Redesigning an antibody Fv against a bacterial 1,4-alpha-glucan branching enzyme

Target, a 1,4-alpha-glucan branching enzyme from Bacteroidota (possibly one domain of it): METSKQTSNHQQIKQWAEERNGVPTRIKGTGNSTSDGVLRIHFPEHSNADDFEEISWDDFFETFDDKNLNFLYQDEKEDGETSTFHKFVNKD
Starting antibody Fv, heavy chain then light chain: VH: EVQLVESGGGLVQPGGSLRLSCAASGFTFSDSEMHWVRQATGKGLEWVSGILFNGYTYYPDSVKGRFTISRENAKNSLYLQMNSLRAGDTAVYYCAREEYDDGSDSFAMDVWGQGTTVTVSS VL: DIQMTQSPSTLSASVGDRVTITCRASQSIYKFLAWYQQKPGKAPKLLIYKASILESGVPSRFSGSGSGTEFTLTISSLQPDDFATYYCKQDLFDDTFGQGTKVEIK

Predicted starting complex, target first:
Amino acid sequence: METSKQTSNHQQIKQWAEERNGVPTRIKGTGNSTSDGVLRIHFPEHSNADDFEEISWDDFFETFDDKNLNFLYQDEKEDGETSTFHKFVNKD
Amino acid sequence: EVQLVESGGGLVQPGGSLRLSCAASGFTFSDSEMHWVRQATGKGLEWVSGILFNGYTYYPDSVKGRFTISRENAKNSLYLQMNSLRAGDTAVYYCAREEYDDGSDSFAMDVWGQGTTVTVSS
Amino acid sequence: DIQMTQSPSTLSASVGDRVTITCRASQSIYKFLAWYQQKPGKAPKLLIYKASILESGVPSRFSGSGSGTEFTLTISSLQPDDFATYYCKQDLFDDTFGQGTKVEIK
Repeated sequence: METSKQTSNHQQIKQWAEERNGVPTRIKGTGNSTSDGVLRIHFPEHSNADDFEEISWDDFFETFDDKNLNFLYQDEKEDGETSTFHKFVNKD
Repeated sequence: EVQLVESGGGLVQPGGSLRLSCAASGFTFSDSEMHWVRQATGKGLEWVSGILFNGYTYYPDSVKGRFTISRENAKNSLYLQMNSLRAGDTAVYYCAREEYDDGSDSFAMDVWGQGTTVTVSS
Repeated sequence: DIQMTQSPSTLSASVGDRVTITCRASQSIYKFLAWYQQKPGKAPKLLIYKASILESGVPSRFSGSGSGTEFTLTISSLQPDDFATYYCKQDLFDDTFGQGTKVEIK
């Protein structure tokens, strides 16, 4: 089984998300500008978009860098299926 | 049956160390997020530590640097190493499973153990 | 850090009463809030997650509502089994519990 993976590389995060049909979003009501808020990658195949506000990758990564985040992710589940598990954590 | 059973509590002097264990059964432990939550007598619940299925760990400032959460997925076991213990760490310590729903942000601690008691006293 | 504040701290009620408990977050957590019930000497039990979704096996007299910073737990007709302490917990950031609301027999 794979252990934890982390990255702050924007292209790697974008590629991981887009390979899974993920789109950059933030949780509604958590930002005070279009470039702020609680970041999520939304997977439309798994849930509806009611909780999310879609933003550009540029705005996503601006917030990601401003909040000094790392991206914690999993490529495959234990059974070998593609995983959409991810979490944003502080770089320290 | 999904079950969590804590052990390792006891009486310890200030400055001492103690290691808590939590034995899990009835679910795929390696896929779960696990937590320790404590409760002092007559007080509310306080989150103490969390660990993701992939080994990433979290702590609140109150225990950071003193407590270390860990897991052994092959043994279905969760641990809490507690060092530099203080009187304020006296509590019942629960382990809890947080349900993760892939593709959803719905998270809740749906399974709890019965707790193990830690008493820090001279 | 997110502060979670419950009110009231203690509530006295009779069997059959409608009971409402409030939880307030210091910043928006959208719908990412859970409610737990705890009886003396027992571990907490999950009642509601994502603000309003009942956990399996929880009686329908329990309901949750709210979004953003203000949330409520309602027991429509209090039963003897419902005398307990109730905690909210935010699930959006780390994990933070409210201080609890004790529901006592009047």

Branching enzymes create the branch points in glycogen. Everything said here about structure and binding comes from computational prediction; nothing was measured. Antibody residues are numbered sequentially along each chain, not by an antibody numbering scheme.

The site combines strands and loops of the target. On the heavy-chain side it offers greasy Leu72 and Phe85, basic Arg40, Lys77 and Lys87, and acidic Glu78. On the light-chain side lie Ile27, Val38 and acidic Asp51. In the starting model, heavy Leu52 and Phe53 covered Phe85, heavy Glu33 paired with Lys87, and heavy Asp102 and Asp105 formed salt bridges with Lys77 and Arg40. Light Tyr30 and Phe32 lay against Ile27, light Lys50 paired with Asp51, and light Leu92 and Phe93 covered Val38. Each variant below is compared with the reference, the best design up to that point.

1. The first variant carried light Leu92Lys, in CDR-L3, and its predicted affinity fell. In the reference, Leu92 rested against target Val38, a purely hydrophobic contact. The model could not place Lys92 reliably. The likely reason is that a charged side chain gains nothing from a greasy valine and gives up the leucine's contact. The starting design remained the reference.

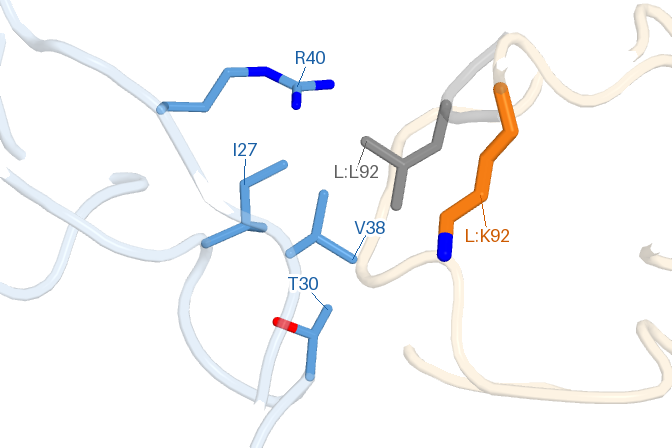
Light Leu92Lys, with the old side chain in gray, the new one in orange and target residues Ile27, Thr30, Val38 and Arg40 in blue. Here and below, any dashes link polar atoms that lie close in one sampled model; a bond that most other predictions lack is treated as absent in the text.

2. The next substitution was light Leu92Met, at the same position, and predicted binding was essentially unchanged. Met92 kept the contact with target Val38. Elsewhere, heavy Phe53 picked up Tyr73 while light Ser28 lost its hydrogen bond to the backbone of Gly29. Methionine is also uncharged and hydrophobic, which probably explains why it could stand in for leucine. The reference was kept.

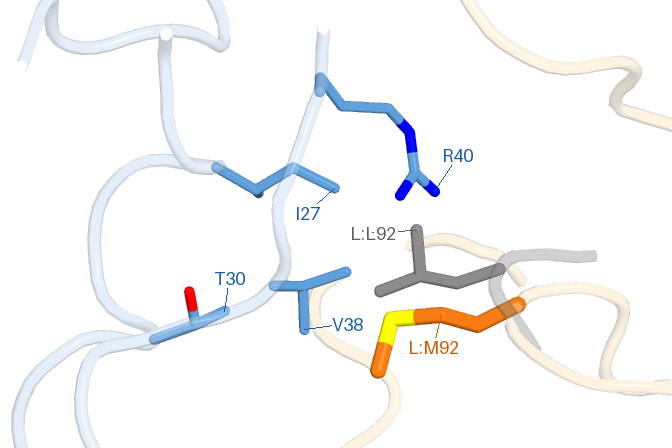
Light Leu92Met beside target residues Ile27, Thr30, Val38 and Arg40.

3. Heavy Leu52Tyr, in CDR-H2, was computed to be favorable, and it became the new reference. Leu52 had covered target Phe85 and Lys87; Tyr52 instead lay against Leu72 and Lys87. Heavy Tyr100 also gained contact with Lys87, and the side chain of light Tyr30 formed a hydrogen bond to the backbone of Asp50. A plausible reason is that the larger aromatic ring offers more surface to Leu72 and the lysine.

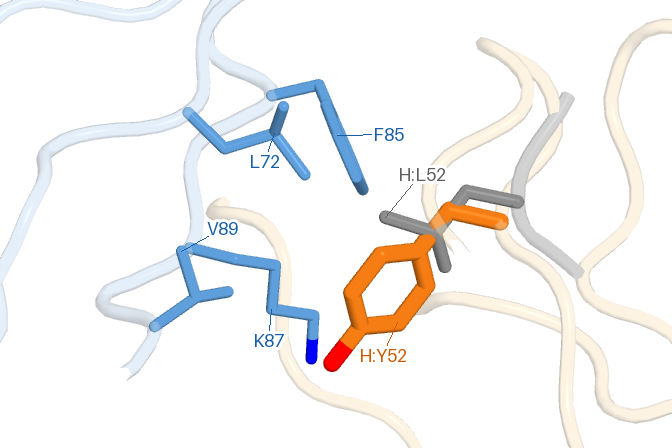
Heavy Leu52Tyr beside target residues Leu72, Phe85, Lys87 and Val89.

4. Two substitutions came together here, heavy Tyr52Asp and light Tyr30Glu, and the variant was predicted to bind much more weakly. Tyr52 had covered target Leu72 and Lys87. Light Tyr30, in CDR-L1, had touched Ile27, Lys28 and Asp51, with hydrogen bonds to Asp51 and to the backbone of Asp50. Neither replacement settled into a dependable position. Glu30 would put a negative charge near Asp51, a likely source of repulsion, but the pair does not show which change did the harm. The reference stood.

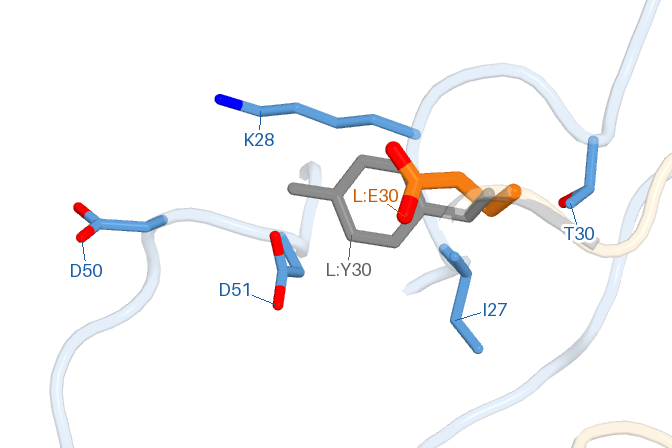
Light Tyr30Glu beside target residues Ile27, Lys28, Thr30, Asp50 and Asp51.

5. With heavy Tyr100Trp, in CDR-H3, predicted affinity stayed about level. Tyr100 had rested on target Phe85 and Lys87; Trp100 held on to Phe85 but not Lys87, and heavy Asp105 lost its salt bridge with Arg40. One large aromatic side chain replaced another, so the retained contact with Phe85 may have offset those losses. The substitution was not carried forward.

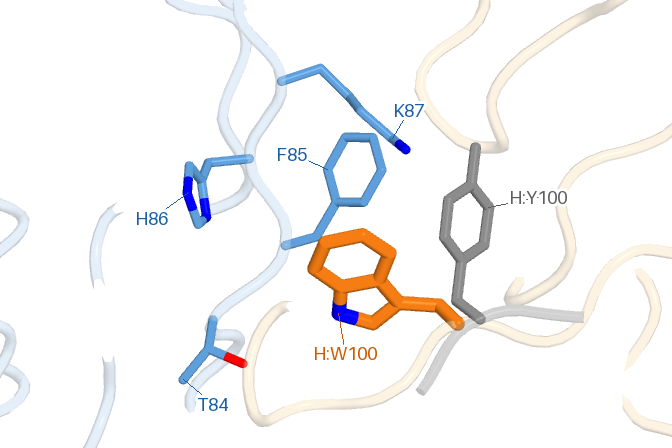
Heavy Tyr100Trp beside target residues Thr84, Phe85, His86 and Lys87.

6. Heavy Asp102Glu and light Tyr30Ala were made together, and predicted binding improved, giving a new reference. Asp102 had touched target His46 and hydrogen-bonded to Thr84. Glu102 kept both interactions and added a salt bridge with Lys77, perhaps because its longer side chain reaches further. Ala30 retained only faint contact with Ile27, Lys28 and Asp51. Heavy Thr28 and Asp31 gained contacts with Glu78, while the salt bridge between heavy Asp105 and Arg40 disappeared. The gain belongs to the pair, though it does show that light Tyr30 could be given up in this setting.

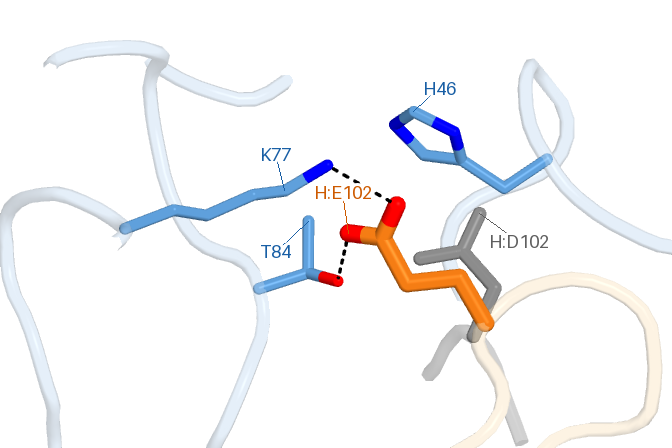
Heavy Asp102Glu beside target residues His46, Lys77 and Thr84.

7. The next pair was heavy Ser30Thr and heavy Glu102Asp, and it was predicted to bind more weakly. Ser30, in CDR-H1, had no lasting contact with the target, whereas Thr30 hydrogen-bonded to Glu78. Shortening residue 102 removed the salt bridge with Lys77 and left only light contact around Phe43, His46 and Thr84. Heavy Glu98 also lost its salt bridge with Lys87, although Asp105 regained one with Arg40. The shorter acid's lost pairing with Lys77 is a reasonable suspect, but the two changes were not separated. The reference was unchanged.

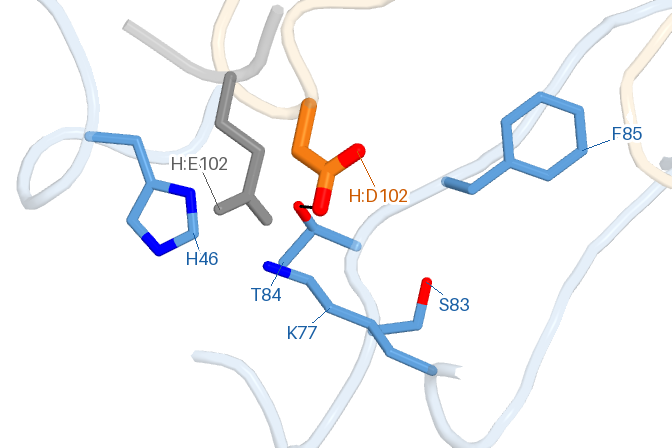
Heavy Glu102Asp beside target residues His46, Lys77, Ser83, Thr84 and Phe85.

8. Heavy Ser30Arg was combined with light Phe32Leu, and predicted affinity decreased. Arg30 formed a salt bridge with target Glu78, as opposite charges would suggest. On the light chain, Phe32 had covered Ile27, Arg40 and Asp51, while Leu32 only grazed Arg40. Light Lys31 gained a salt bridge with Asp51, but heavy Tyr52 lost Val89 and heavy Asp105 lost Phe52. The smaller, non-aromatic leucine may have left the light-chain side less well covered, though the pairing prevents a firm assignment. Neither change was kept.

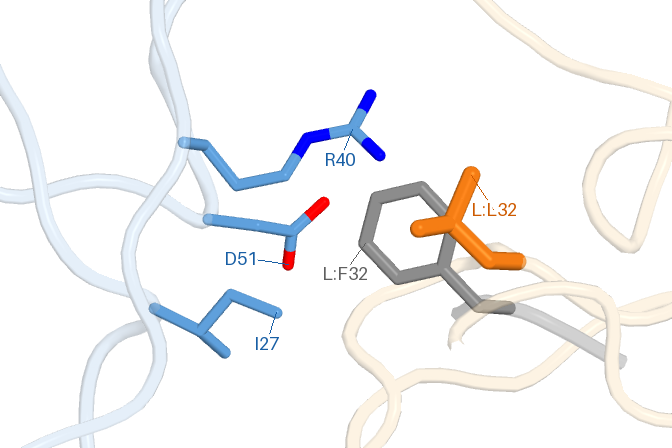
Light Phe32Leu beside target residues Ile27, Arg40 and Asp51.

9. Heavy Asp31Ser and light Lys31Ser were introduced together, and the variant was predicted to bind more tightly, so it became the new reference. Heavy Asp31 had hydrogen-bonded to the backbone of target Glu78, but its negative charge also sat close to that acid. Ser31 made only slight contact there and removed the like charge, a plausible benefit. On the light chain, Lys31 had hardly met Asp51, whereas Ser31 hydrogen-bonded to it through both side chain and backbone. Heavy Tyr100 also gained a hydrogen bond to Thr84. The improvement cannot be divided between the two serines.

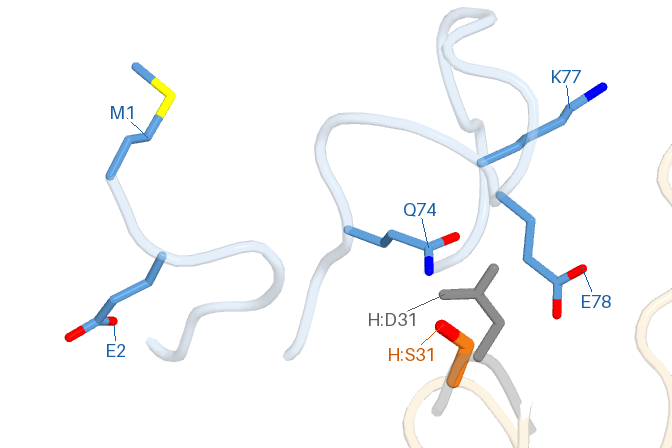
Heavy Asp31Ser beside target residues Met1, Glu2, Gln74, Lys77 and Glu78.

10. Heavy Tyr56His and heavy Asp105Tyr formed the next pair, and predicted binding was greatly reduced. Tyr56 had covered target Val89 and hydrogen-bonded to the backbone of Asn90; His56 kept only the contact with Val89. Asp105 had hydrogen-bonded to Ser47 and, through its own backbone, to Arg40, while touching Phe52. Tyr105 turned to His42, Phe43 and Phe52. It also cost the design an acid near basic Arg40, which may matter, but this pair leaves the blame shared. The reference stayed in place.

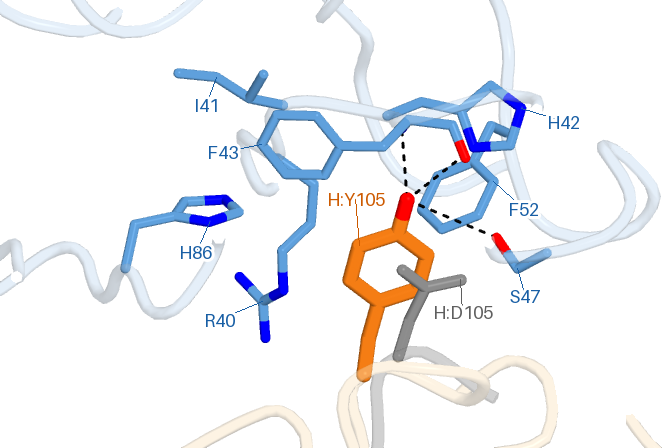
Heavy Asp105Tyr beside target residues Arg40, Ile41, His42, Phe43, Ser47, Phe52 and His86.

11. In this variant, heavy Gly103Ser accompanied heavy Asp105Tyr, and predicted affinity fell. Residue 103 only brushed target His46 and Ser47 before and after the change. Tyr105 again swapped the links to Arg40 and Ser47 for contacts with His42, Phe43 and Phe52. Heavy Glu98 lost its salt bridge with Lys87, and Tyr100 lost Thr84. Those losses fit the weaker prediction, though they cannot be traced to one substitution. Nothing was carried forward.

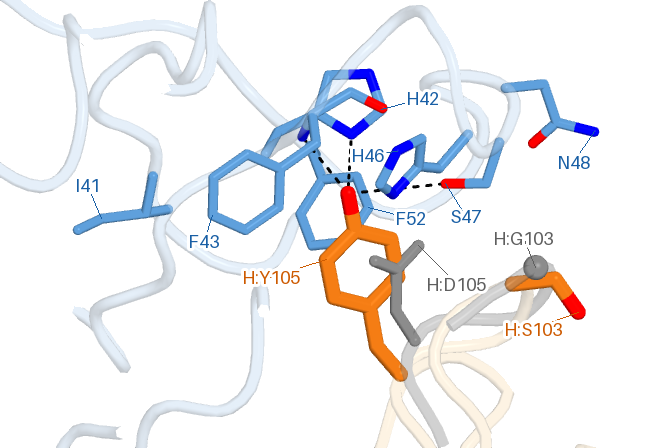
Heavy Asp105Tyr and Gly103Ser beside target residues Ile41, His42, Phe43, His46, Ser47, Asn48 and Phe52.

12. Heavy Asp105Tyr was then made alone, and it was computed to be strongly unfavorable. This isolates the position: tyrosine at 105 was harmful by itself. It hydrogen-bonded to target His42 and the backbone of Phe43, and it covered Phe43 and Phe52, so a shortage of contacts does not explain the result. Loss of the negative charge near Arg40 remains a possible reason. The reference kept its aspartate.

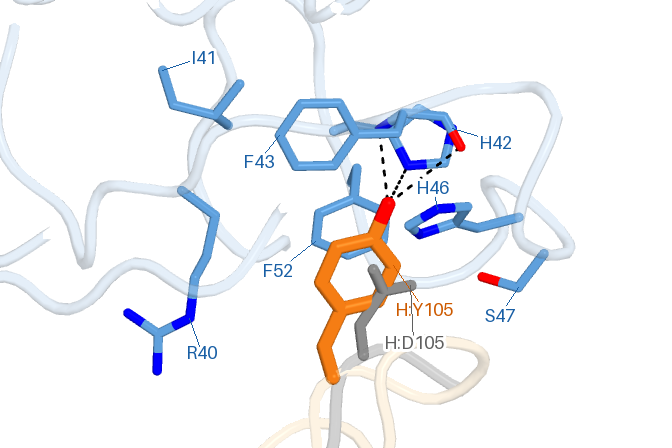
Heavy Asp105Tyr beside target residues Arg40, Ile41, His42, Phe43, His46, Ser47 and Phe52.

13. Light Phe93Ile, in CDR-L3, left predicted affinity about where it was. Phe93 had rested against target Val38, and Ile93 did the same. The only other recorded difference was that light Ser31 lost its backbone hydrogen bond to Asp51. Val38 seems to need a hydrophobic partner here, not specifically an aromatic one. The reference retained Phe93.

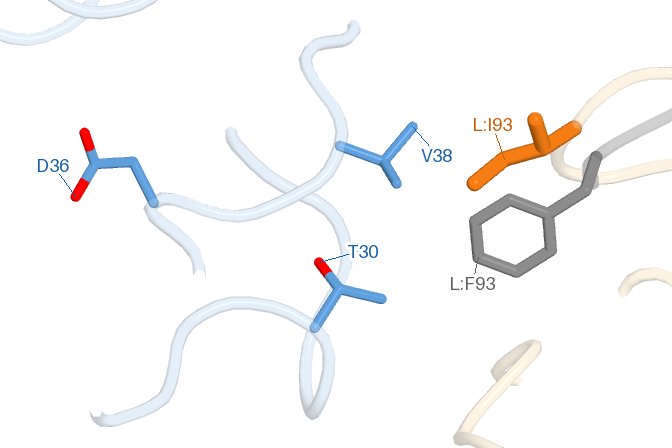
Light Phe93Ile beside target residues Thr30, Asp36 and Val38.

14. Heavy Asp105Tyr returned alongside heavy Met109Phe, and the variant was predicted to bind more weakly. Residue 109 had no lasting contact with the target in either form. Tyr105 took up a different position, touching Arg40, Phe52 and His86 and hydrogen-bonding to both the side chain and the backbone of His86. Even with these new contacts the prediction was poorer, in keeping with the harm seen for Tyr105 alone. The reference was retained.

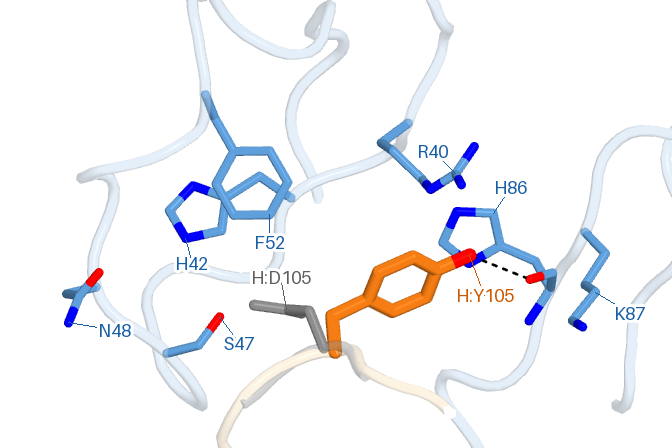
Heavy Asp105Tyr beside target residues Arg40, His42, Ser47, Asn48, Phe52, His86 and Lys87.

15. Heavy Asp105Tyr was next joined by light Asp94Leu, and predicted binding dropped sharply. Light residue 94 did not settle against the target before or after the change. Tyr105 again lay among His42, Phe43, Ser47 and Phe52, while heavy Tyr100 lost Thr84 and heavy Glu102 lost His46. Tyr105 is the likelier culprit, given its effect alone, but any contribution from Leu94 is unknown. The reference did not change.

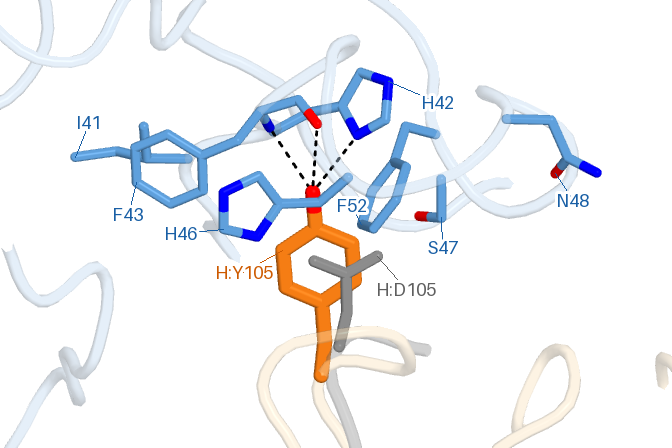
Heavy Asp105Tyr beside target residues Ile41, His42, Phe43, His46, Ser47, Asn48 and Phe52.

16. Heavy Ser31Asn and heavy Tyr52Ile were paired, and predicted affinity was nearly the same. Asn31 made firmer contact with target Glu78 than Ser31 had. Tyr52 had covered Leu72, Lys87 and Val89 and hydrogen-bonded to Lys87; Ile52 only skimmed Leu72 and Lys87. Heavy Tyr56 moved onto Leu72, but Glu98 lost its salt bridge with Lys87. Gains and losses may have balanced, so the pair does not show that isoleucine equals tyrosine. The reference was kept.

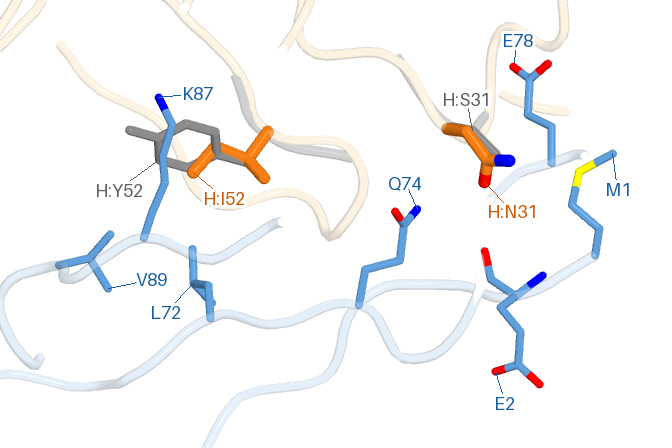
Heavy Tyr52Ile and Ser31Asn beside target residues Met1, Glu2, Leu72, Gln74, Glu78, Lys87 and Val89.

17. Heavy Ser31Gly and light Ser31Asn came together, and the variant was predicted to bind far more weakly. Heavy Gly31 had no steady contact with the target. Light Ser31 had held Asp51 with side-chain and backbone hydrogen bonds, and Asn31 merely grazed it. Heavy Asp105 also lost Ser47 and Phe52. The loss of the bonds to Asp51 is a plausible contributor, but the two substitutions cannot be told apart. Both serines stayed in the reference.

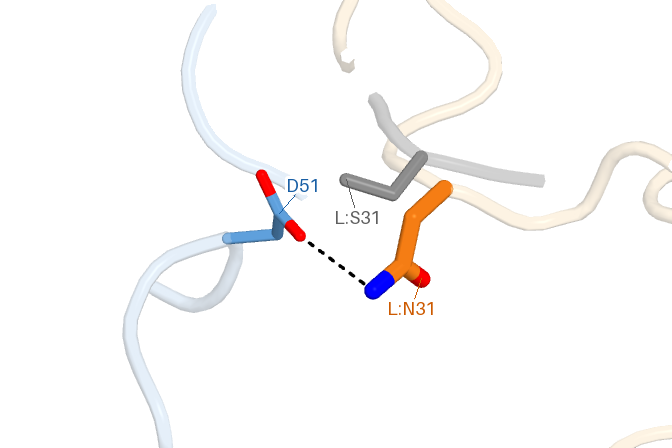
Light Ser31Asn beside target residue Asp51.

18. Heavy Ser31Ala was combined with heavy Tyr100Lys, and predicted affinity fell steeply. Ala31 lost the slight contact with target Glu78. Tyr100 had hydrogen-bonded to Thr84 and covered Thr84 and Phe85; Lys100 kept only Phe85. Heavy Glu98 lost Lys87, Glu102 lost His46, and Asp105 lost Ser47. Lysine brings a positive charge close to basic Lys87, which may be unfavorable, although Ala31 could share the blame. The reference was not replaced.

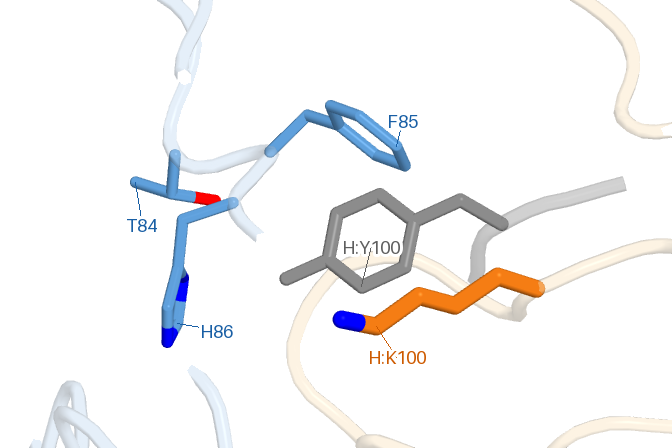
Heavy Tyr100Lys beside target residues Thr84, Phe85 and His86.

The best design overall was the one with heavy Asp31Ser and light Lys31Ser, built on heavy Leu52Tyr, heavy Asp102Glu and light Tyr30Ala. It was predicted to bind far more tightly than the starting design.

Final antibody Fv, heavy chain then light chain: VH: EVQLVESGGGLVQPGGSLRLSCAASGFTFSSSEMHWVRQATGKGLEWVSGIYFNGYTYYPDSVKGRFTISRENAKNSLYLQMNSLRAGDTAVYYCAREEYDEGSDSFAMDVWGQGTTVTVSS VL: DIQMTQSPSTLSASVGDRVTITCRASQSIASFLAWYQQKPGKAPKLLIYKASILESGVPSRFSGSGSGTEFTLTISSLQPDDFATYYCKQDLFDDTFGQGTKVEIK

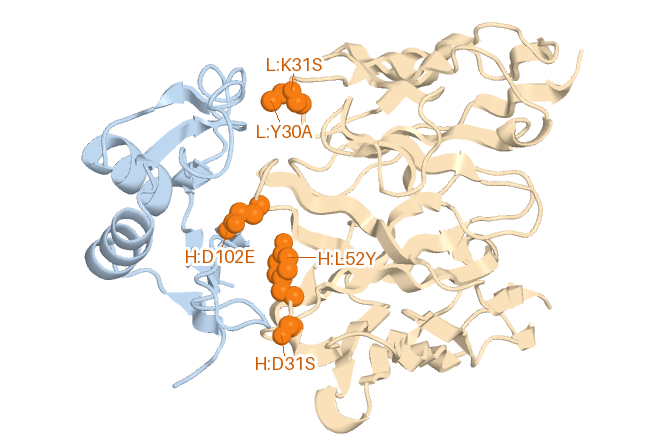
The whole final complex, with the target in pale blue, the binder in pale orange and the side chains that differ from the start as orange spheres.

What this target wants from a binder, as far as the predictions go, is a mixed surface matched patch by patch. Around Leu72, Phe85 and Lys87 they favor large aromatic side chains on the heavy chain. Tyrosine at 52 improved on leucine, and at 100 tyrosine and tryptophan were about equal. Aspartate at 52 and lysine at 100 appeared only in poor pairs, so they are best avoided without being proven at fault.

At heavy 102, near Lys77, His46 and Thr84, the predictions favor glutamate over aspartate, a preference seen in both directions but always with a second change. Heavy 105 should stay aspartate: tyrosine was harmful alone and accompanied a weaker prediction in every combination, despite making new contacts. Near Glu78, a small polar residue at heavy 31 looks better than an acid, and asparagine was tolerated in a pair. Glycine and alanine there appeared only in much weaker pairs.

On the light chain, Val38 calls for hydrophobic side chains at 92 and 93. Methionine and isoleucine, respectively, served about as well as the originals, while lysine at 92 did not. Serine at light 31 suits Asp51 in the models, and another acid nearby, such as glutamate at light 30, is a risk. Phenylalanine at light 32 is the safer choice, though leucine was never tested alone. The broadest lesson is that new contacts do not guarantee a better prediction: what a substitution removes matters as much as what it adds.